Student: The target is a PaaI family thioesterase from Pseudomonadota: MTSETSLGLSDQAAAAFDSTAEIPPGFFPYVSISPYIAHLGPMYQREDENGLMVIGLRIGESHLNLHRKAHGGMLAVLIDNAYGYNIARVRQQSVVTAHLSIDYLEAVEPGDWLEAHVRLTKSGGRLCFAECILRVGEREMVRANGILPIVKTAS

The starting minibinder is: GYTAEDDERDIEDAALYIIKYYVLPGAWDMDDALLLERASDGQRSSSRAVARELFDAFIPLADNQ

The predicted pose of the binder on its target:
Amino acid sequence: MTSETSLGLSDQAAAAFDSTAEIPPGFFPYVSISPYIAHLGPMYQREDENGLMVIGLRIGESHLNLHRKAHGGMLAVLIDNAYGYNIARVRQQSVVTAHLSIDYLEAVEPGDWLEAHVRLTKSGGRLCFAECILRVGEREMVRANGILPIVKTAS
Amino acid sequence: GYTAEDDERDIEDAALYIIKYYVLPGAWDMDDALLLERASDGQRSSSRAVARELFDAFIPLADNQ
């Protein structure tokens, strides 16, 4: 057995997953301690011009429904996670999701680089209102809106 | 603490949310000023009433965490 075999397995795994190839400039790893979120595989983040974090991932086989499109439930999880993460970062608030409305406009394909773009309202009261657009390039694949009540925490 | 001004602001934000997503067609890209200009007095009044109901319903969810 040659040394190429051991290096080949590592290189093949990285190439087959393709998790770092064609990652758009500015993205760096997103790490979640939630096992459910971590199960989605490698995710990445970058800050947008408004100080919010864009969450990105490459759509692979584990994300697909029976029609070989990104699973609508998985997309809902991505949106919900993007809301909670951004609210925690920007407002240092913890929330629960009371309402999540999603319009699935175009199917997301295997191989797509999908980005979750969040917008938050200015309110800092008892409810957070959020919007999310999932994009592939310039195309808006999904539009969502949500109501997220703020959990009281001692400060 | 949470003042009457904070409550009024939260209700106004909730009303604008309702107007944007459930009352005015094609309003996704409208800012708050345009939403208020386009909504009728009746639409704004109804949206505030719904906002109060949603506010009262959803706050206990957070308080019970």
């Amino acid at each position: 057995m040659t040394s190429e075999t051991s290096l080949g397995l590592s290189d093949q795994a990285a190439a087959a997953f393709d998790s770092t190839a064609e990652i758009p400039p500015g993205f760096f790893p997103y790490v979640s301690i939630s096992p459910y979120i971590a199960h989605l595989g490698p995710m990445y983040q970058r800050e947008d011009e408004n100080g919010l974090m864009v969450i990105g991932l490459r759509i692979g086989e584990s994300h697909l429904n029976l029609h070989r499109k990104a699973h609508g439930g998985m997309l809902a999880v991505l949106i919900d996670n993007a809301y909670g993460y951004n609210i925690a970062r920007v407002r240092q608030q913890s929330v629960v999701t009371a309402h999540l409305s999603i319009d699935y406009l175009e199917a997301v394909e295997p191989g797509d680089w999908l980005e979750a773009h969040v917008r938050l309202t200015k309110s800092g009261g008892r409810l957070c209102f959020a919007e999310c657009i999932l994009r592939v390039g310039e195309r808006e694949m999904v539009r969502a809106n949500g109501i997220l009540p703020i959990v009281k925490t001692a400060s | 603490g949470y003042t009457a001004e904070d409550d009024e602001r939260d209700i106004e934000d909730a009303a604008l949310y309702i107007i944007k997503y459930y009352v005015l067609p094609g309003a996704w890209d409208m800012d708050d000023a345009l939403l208020l200009e386009r909504a009728s007095d009746g639409q704004r009044s109804s949206s505030r009433a719904v906002a109060r109901e949603l506010f009262d319903a959803f706050i206990p969810l957070a308080d019970n965490q």

How does it sit?

Tutor: Binder helix 1 lies across the target's strands, with Tyr17 against target Phe129, Asn145, Gly146 and Ile147. Binder helix 3 covers target Ala98, Leu127 and Pro149, and both helices reach the loop bearing target Arg126. All structures and changes in binding here come from computer predictions, not measurements.

Student: What does Y17V do? Binder Tyr17 also hydrogen-bonds to target Asn145 and the Gly146 backbone.

Tutor: The modelled interface deteriorates, and the variant has no reliable placement. Valine probably lacks the reach to replace the ring, and it has no hydroxyl.

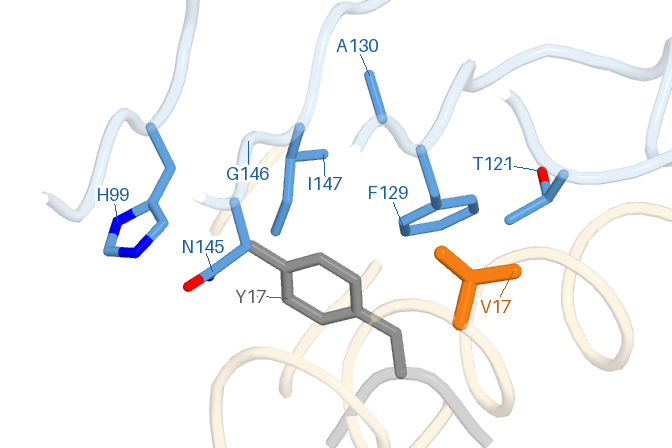
Y17V overlaid on the earlier pose near target Phe129, Asn145 and Ile147, with the old side chain gray, the new one orange and target residues blue. Only one of the repeated predictions is pictured each time, with dashes for its possible hydrogen bonds; some don't hold up in repeat predictions, and the text doesn't count them.

Student: And Y2L? Binder Tyr2, in a loop, rests against target Arg126.

Tutor: It is predicted to be harmful, with the pose left uncertain. An aromatic face may suit arginine's flat, charged group better than leucine does.

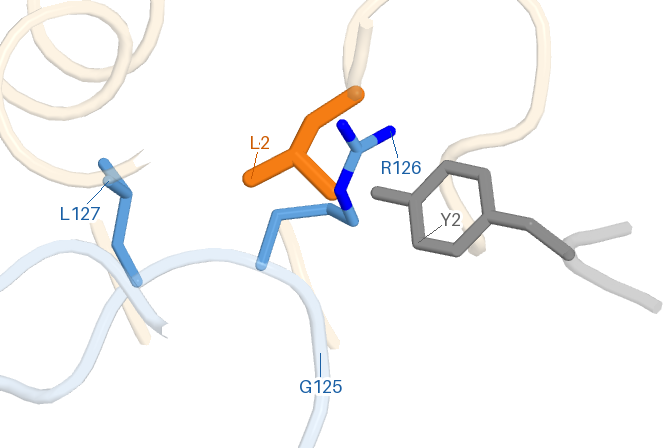
Y2L overlaid on the earlier pose beside target Gly125, Arg126 and Leu127.

Student: What about F58L with D63G? In helix 3, Phe58 touches target Ala98, Leu127 and Ile147, while Asp63 forms a salt bridge with target Arg126.

Tutor: The modelled interaction gets weaker, and no dependable pose emerges. Leucine offers less surface, while glycine removes a charge and can loosen a helix. Either could be responsible.

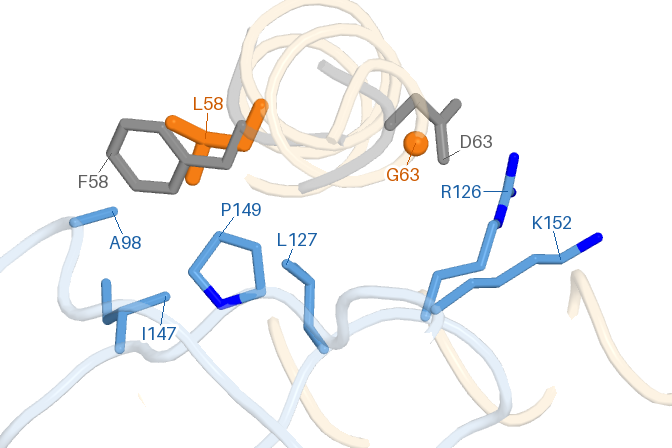
F58L and D63G with target Ala98, Arg126, Leu127 and Ile147.

Student: Binder Ala62 sits against target Pro149 and Ile150. How does A62Y fare?

Tutor: The modelled interface deteriorates. The binder's position is doubtful, but there may simply be too little room for a ring.

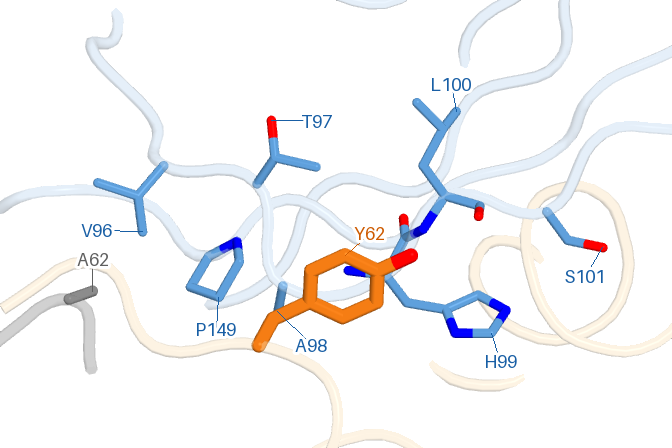
A62Y overlaid on the earlier pose near target Val96, Ala98 and Pro149.

Student: And Y21K with W28L? Binder Tyr21 hydrogen-bonds to target Glu131 and touches Asn145; binder Trp28 covers target Glu131, Ile133, Arg143 and Ala144.

Tutor: The pair is predicted to be harmful and yields no trustworthy pose. Lysine might pair with glutamate, but losing both broad rings plausibly costs more.

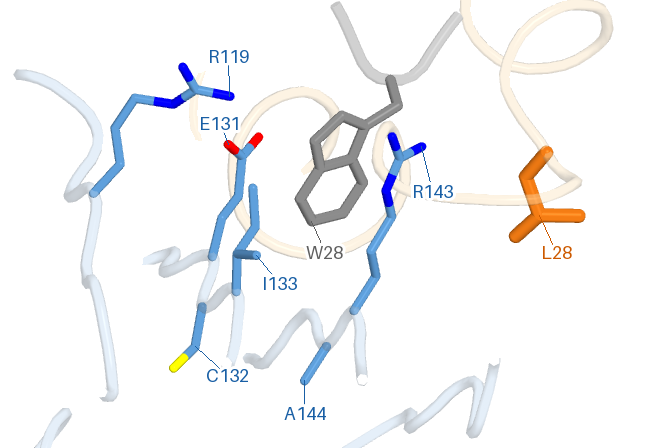
W28L overlaid on the earlier pose near target Glu131, Ile133 and Arg143.

Student: Suppose Y21M replaces that same tyrosine, alongside F55I. Binder Phe55 lies against target Arg126 and Leu127.

Tutor: Here the modelled interaction gets weaker, with uncertain docking. Methionine cannot reproduce the hydroxyl's bond to Glu131, and isoleucine is smaller than phenylalanine. Their effects cannot be separated.

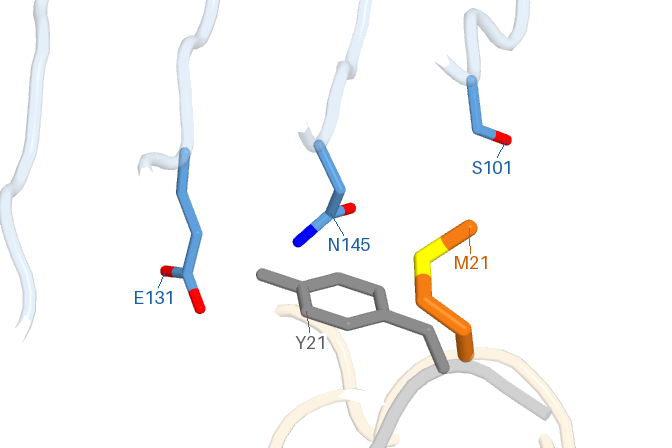
Y21M with target Ser101, Glu131 and Asn145.

Student: What of A14E with F58L? Binder Ala14 touches target Phe129, and Phe58 has its hydrophobic contacts around target Ile147.

Tutor: The modelled interface deteriorates and the placement is unreliable. Burying a charge against Phe129 could be costly, though F58L might equally be to blame.

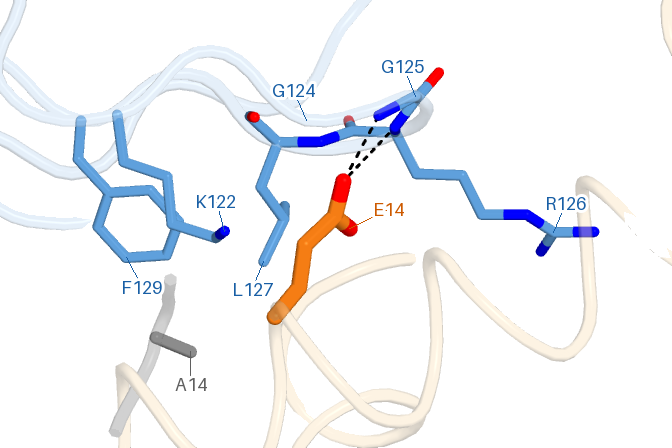
A14E near target Lys122, Leu127 and Phe129.

Student: How about D41P? Binder Asp41, in helix 3, makes no lasting contact with the target.

Tutor: The modelled interface improves greatly, and this variant becomes the incumbent, the design that later substitutions build on. Pro41 makes no lasting contact either. Elsewhere, binder Asp7 gains a salt bridge with target Arg126. Binder Asp10 gains packing against Arg126 and a hydrogen bond to the target's Leu127 backbone, losing those to Ser123 and Gly125; binder Asp13 also loses a bond to Ser123. Proline may stiffen the binder in a useful shape, but the contacts do not establish why.

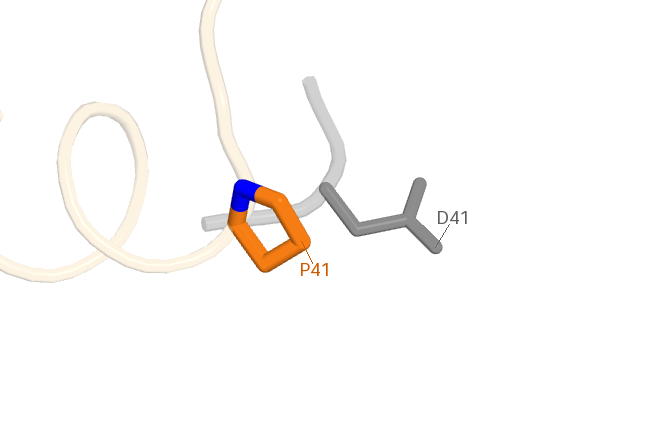
D41P, with no target residue close enough to draw.

Student: And F58H? In the incumbent, Phe58 contacts target Ala98, His99 and Ile147.

Tutor: The modelled interaction gets much weaker. His58 keeps Ala98 and reaches target Pro149, but leaves His99 and Ile147. Binder Leu54 picks up Ile147, while Leu61, Ala62 and Gln65 each lose a contact. A smaller, polar ring seems to anchor helix 3 poorly on this largely hydrophobic patch.

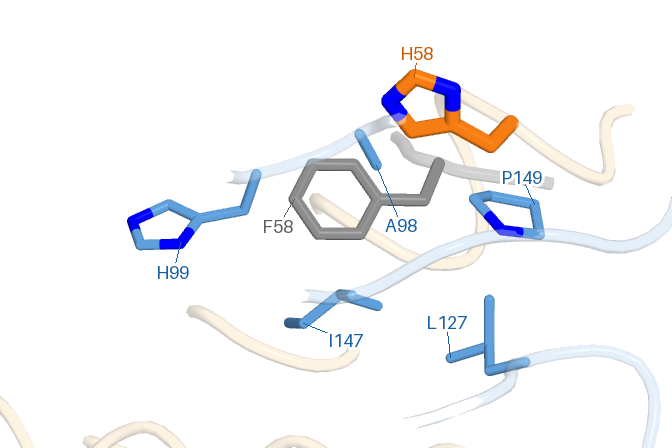
F58H with target Ala98, His99, Ile147 and Pro149.

Student: What about D10E with A14Y? Binder Asp10 hydrogen-bonds to the backbone of target Arg126 and Leu127, and Ala14 meets target Phe129.

Tutor: They are predicted to be very harmful, leaving no credible pose. Both enlarge side chains at close contacts, so either might push helix 1 away.

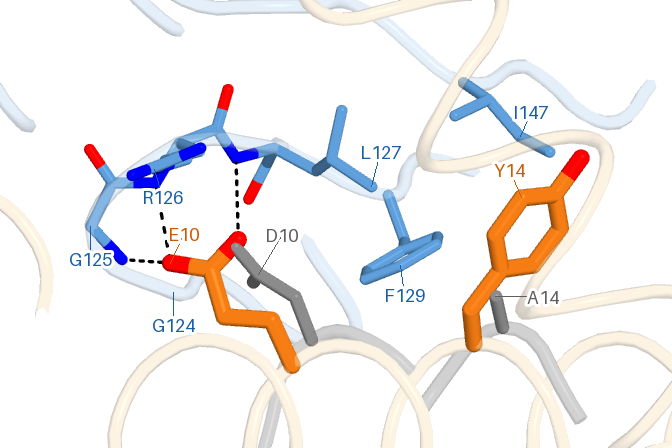
D10E and A14Y with target Arg126, Leu127 and Phe129.

Student: Y17F removes only a hydroxyl. Binder Tyr17 now hydrogen-bonds to target His99, Asn145 and Gly146, and packs against them, Phe129 and Ile147. What happens?

Tutor: The modelled interface deteriorates. Phe17 keeps all that packing but none of the hydrogen bonds, although binder Asp10 regains one to the target's Gly125 backbone. That suggests the hydroxyl contributes beyond the ring itself.

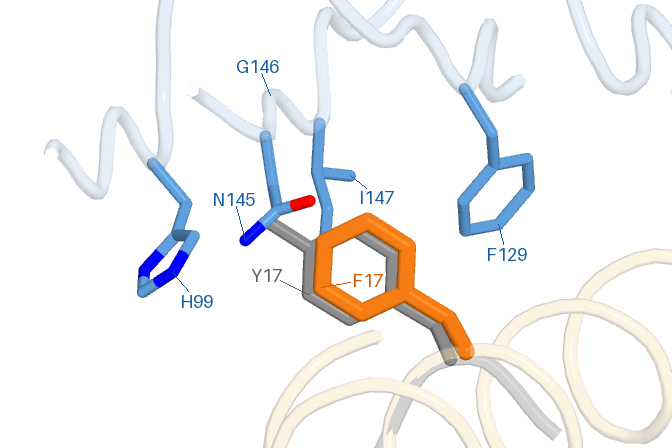
Y17F with target His99, Phe129, Asn145, Gly146 and Ile147.

Student: And Y17W, putting a larger ring among those same partners?

Tutor: That makes the modelled interaction much weaker. Trp17 retains most packing and a hydrogen bond to Asn145, but loses Gly146 and the bonds to His99 and the backbone. The site appears to need tyrosine's particular shape and hydroxyl position.

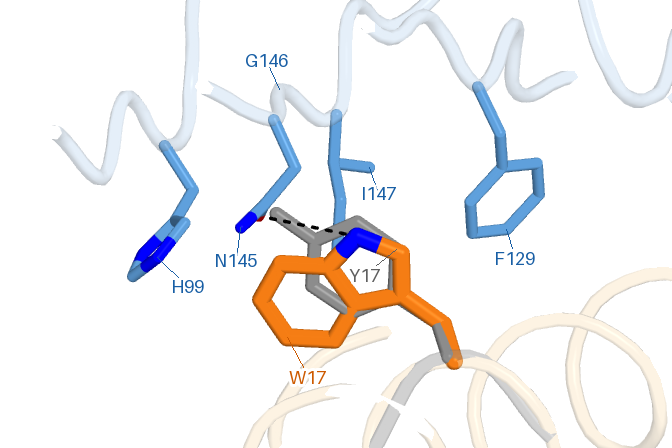
Y17W with target His99, Phe129, Asn145, Gly146 and Ile147.

Student: How do S45E and L61Y fare together? Both are in helix 3, where Ser45 has no persistent target contact and Leu61 touches target Ala98.

Tutor: They are predicted to be helpful, and both enter the incumbent. Tyr61 rests on target Val96, while Glu45 has no regular partner. Binder Asp63 takes over from Asp7 in pairing with target Arg126; binder Trp28 loses target Ile133, and binder Ile59 loses target Leu127. The new ring may cover the site's edge better, but neither substitution can be credited alone.

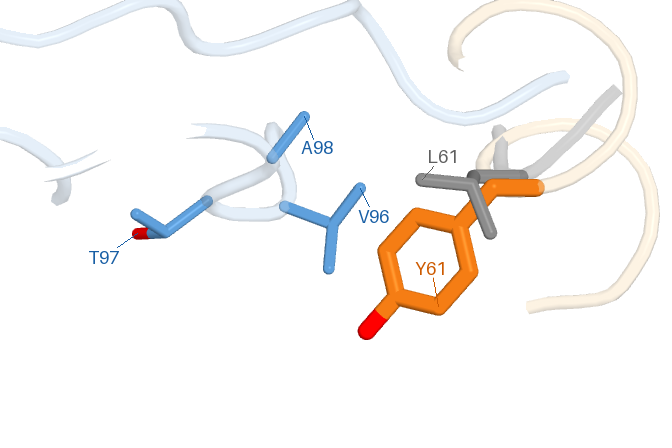
L61Y with target Val96, Thr97 and Ala98.

Student: And F55Q with Q65E? Binder Phe55 touches target Leu127, and the terminal Gln65 touches target Val96 and Val151.

Tutor: The modelled interface deteriorates sharply, with no convincing pose. Both put more polar groups beside hydrophobic side chains, which could explain it.

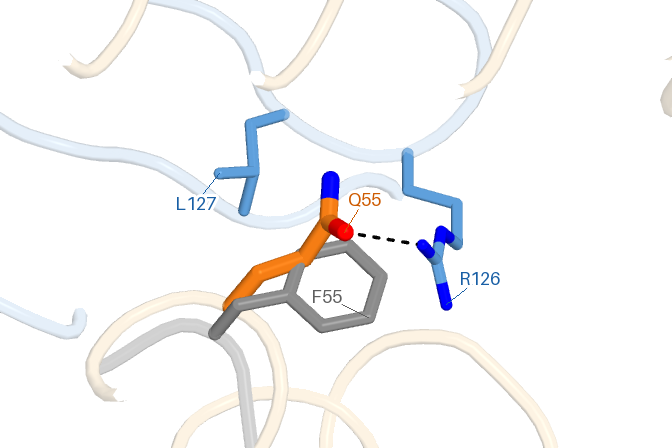
F55Q with target Arg126 and Leu127.

Student: Binder Asp13 lies against target Lys122 and Phe129. What does D13M do?

Tutor: It is predicted to be harmless but brings no clear gain, so the incumbent stays. Met13 keeps both contacts. Target Arg126 switches from binder Asp63 to Asp7, and binder Asp10 adds contacts with target Gly124 and Gly125. The charge at position 13 seems dispensable.

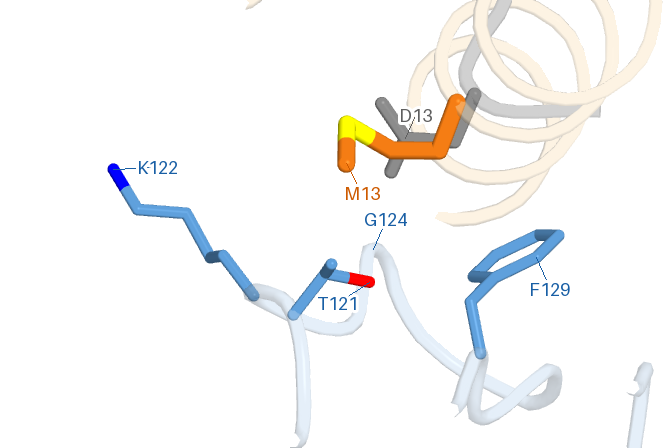
D13M with target Lys122, Gly124 and Phe129.

Student: What about E12R with L34Q? Neither Glu12 in helix 1 nor Leu34 in helix 2 consistently touches the target.

Tutor: The modelled interaction gets stronger, and both are carried forward. The new side chains also lack regular target contacts, though binder Trp28 recovers target Ile133. The effect is presumably indirect; the contacts leave it largely unexplained.

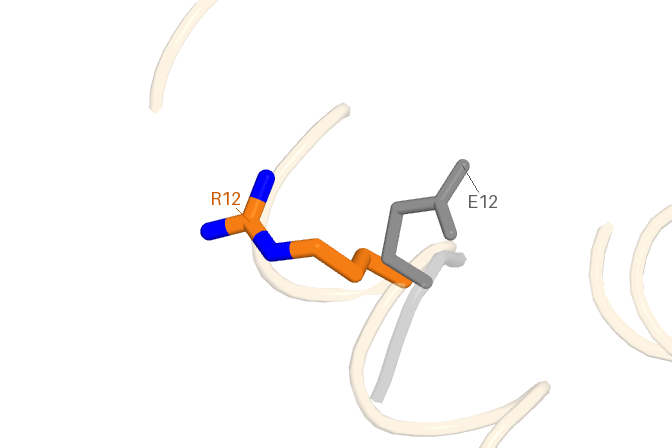
E12R, with no target residue near enough to show.

Student: And Y17W with I59V? Binder Tyr17 has its hydrogen bonds to target His99, Asn145 and Gly146, and Ile59 rests on target Arg126.

Tutor: The prediction is that they are very harmful. Val59 keeps Arg126, but Trp17 again hydrogen-bonds only to Asn145. Binder Tyr22 loses packing on His99, while Asp13 gains a salt bridge with target Lys122. Since Y17W alone does similar damage, it is the likely cause.

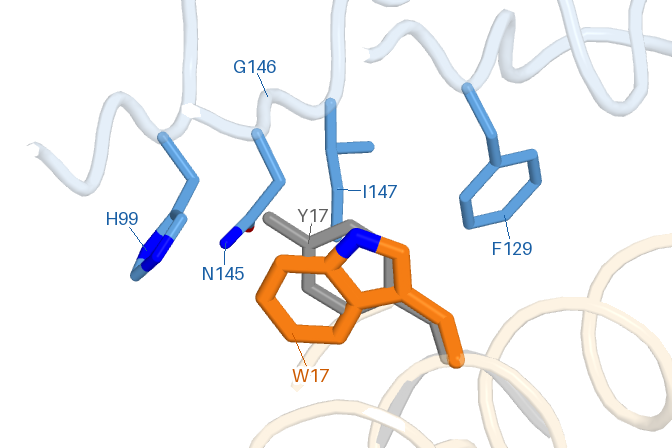
Y17W, from the variant with I59V, among target His99, Phe129, Asn145 and Ile147.

Student: Which design is best overall?

Tutor: The incumbent carrying E12R, L34Q, D41P, S45E and L61Y. Its modelled interface improves greatly over the start and is predicted with confidence. Its sequence is: GYTAEDDERDIRDAALYIIKYYVLPGAWDMDDAQLLERASPGQRESSRAVARELFDAFIPYADNQ

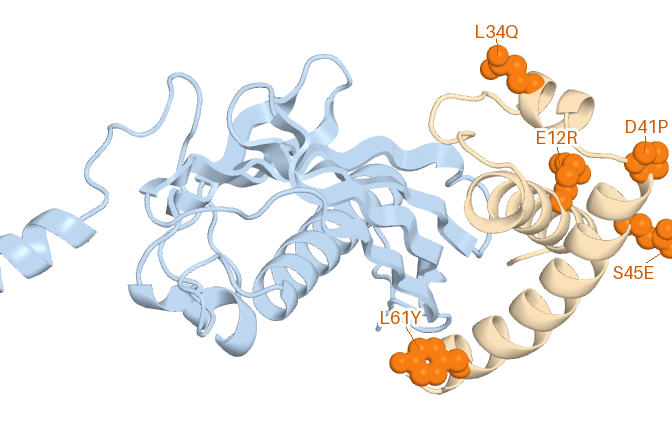
The final complex, with the target pale blue, the binder pale orange and side chains that differ from the start as orange spheres.

Student: So what does this target want from a binder?

Tutor: The predictions favor tyrosine at binder position 17, packing against target Phe129 and Ile147 while hydrogen-bonding to His99, Asn145 and Gly146. They also favor phenylalanine at 58 over target Ala98 and Ile147, an aromatic at 2 beside target Arg126, and a small residue at 62 against target Pro149.

Evidence from paired substitutions is less certain, but supports keeping binder Ala14 small, Asp10 on the target's loop backbone, Tyr21 and Trp28 around target Glu131, Phe55 on target Leu127 and Tyr61 on target Val96. An acidic partner for Arg126 recurs too. Away from the interface, Pro41 is favored, as are Arg12 and Gln34 together.

The predictions argue against replacing Tyr17, even with another aromatic, crowding the alanine positions, or putting polar groups on the hydrophobic patches.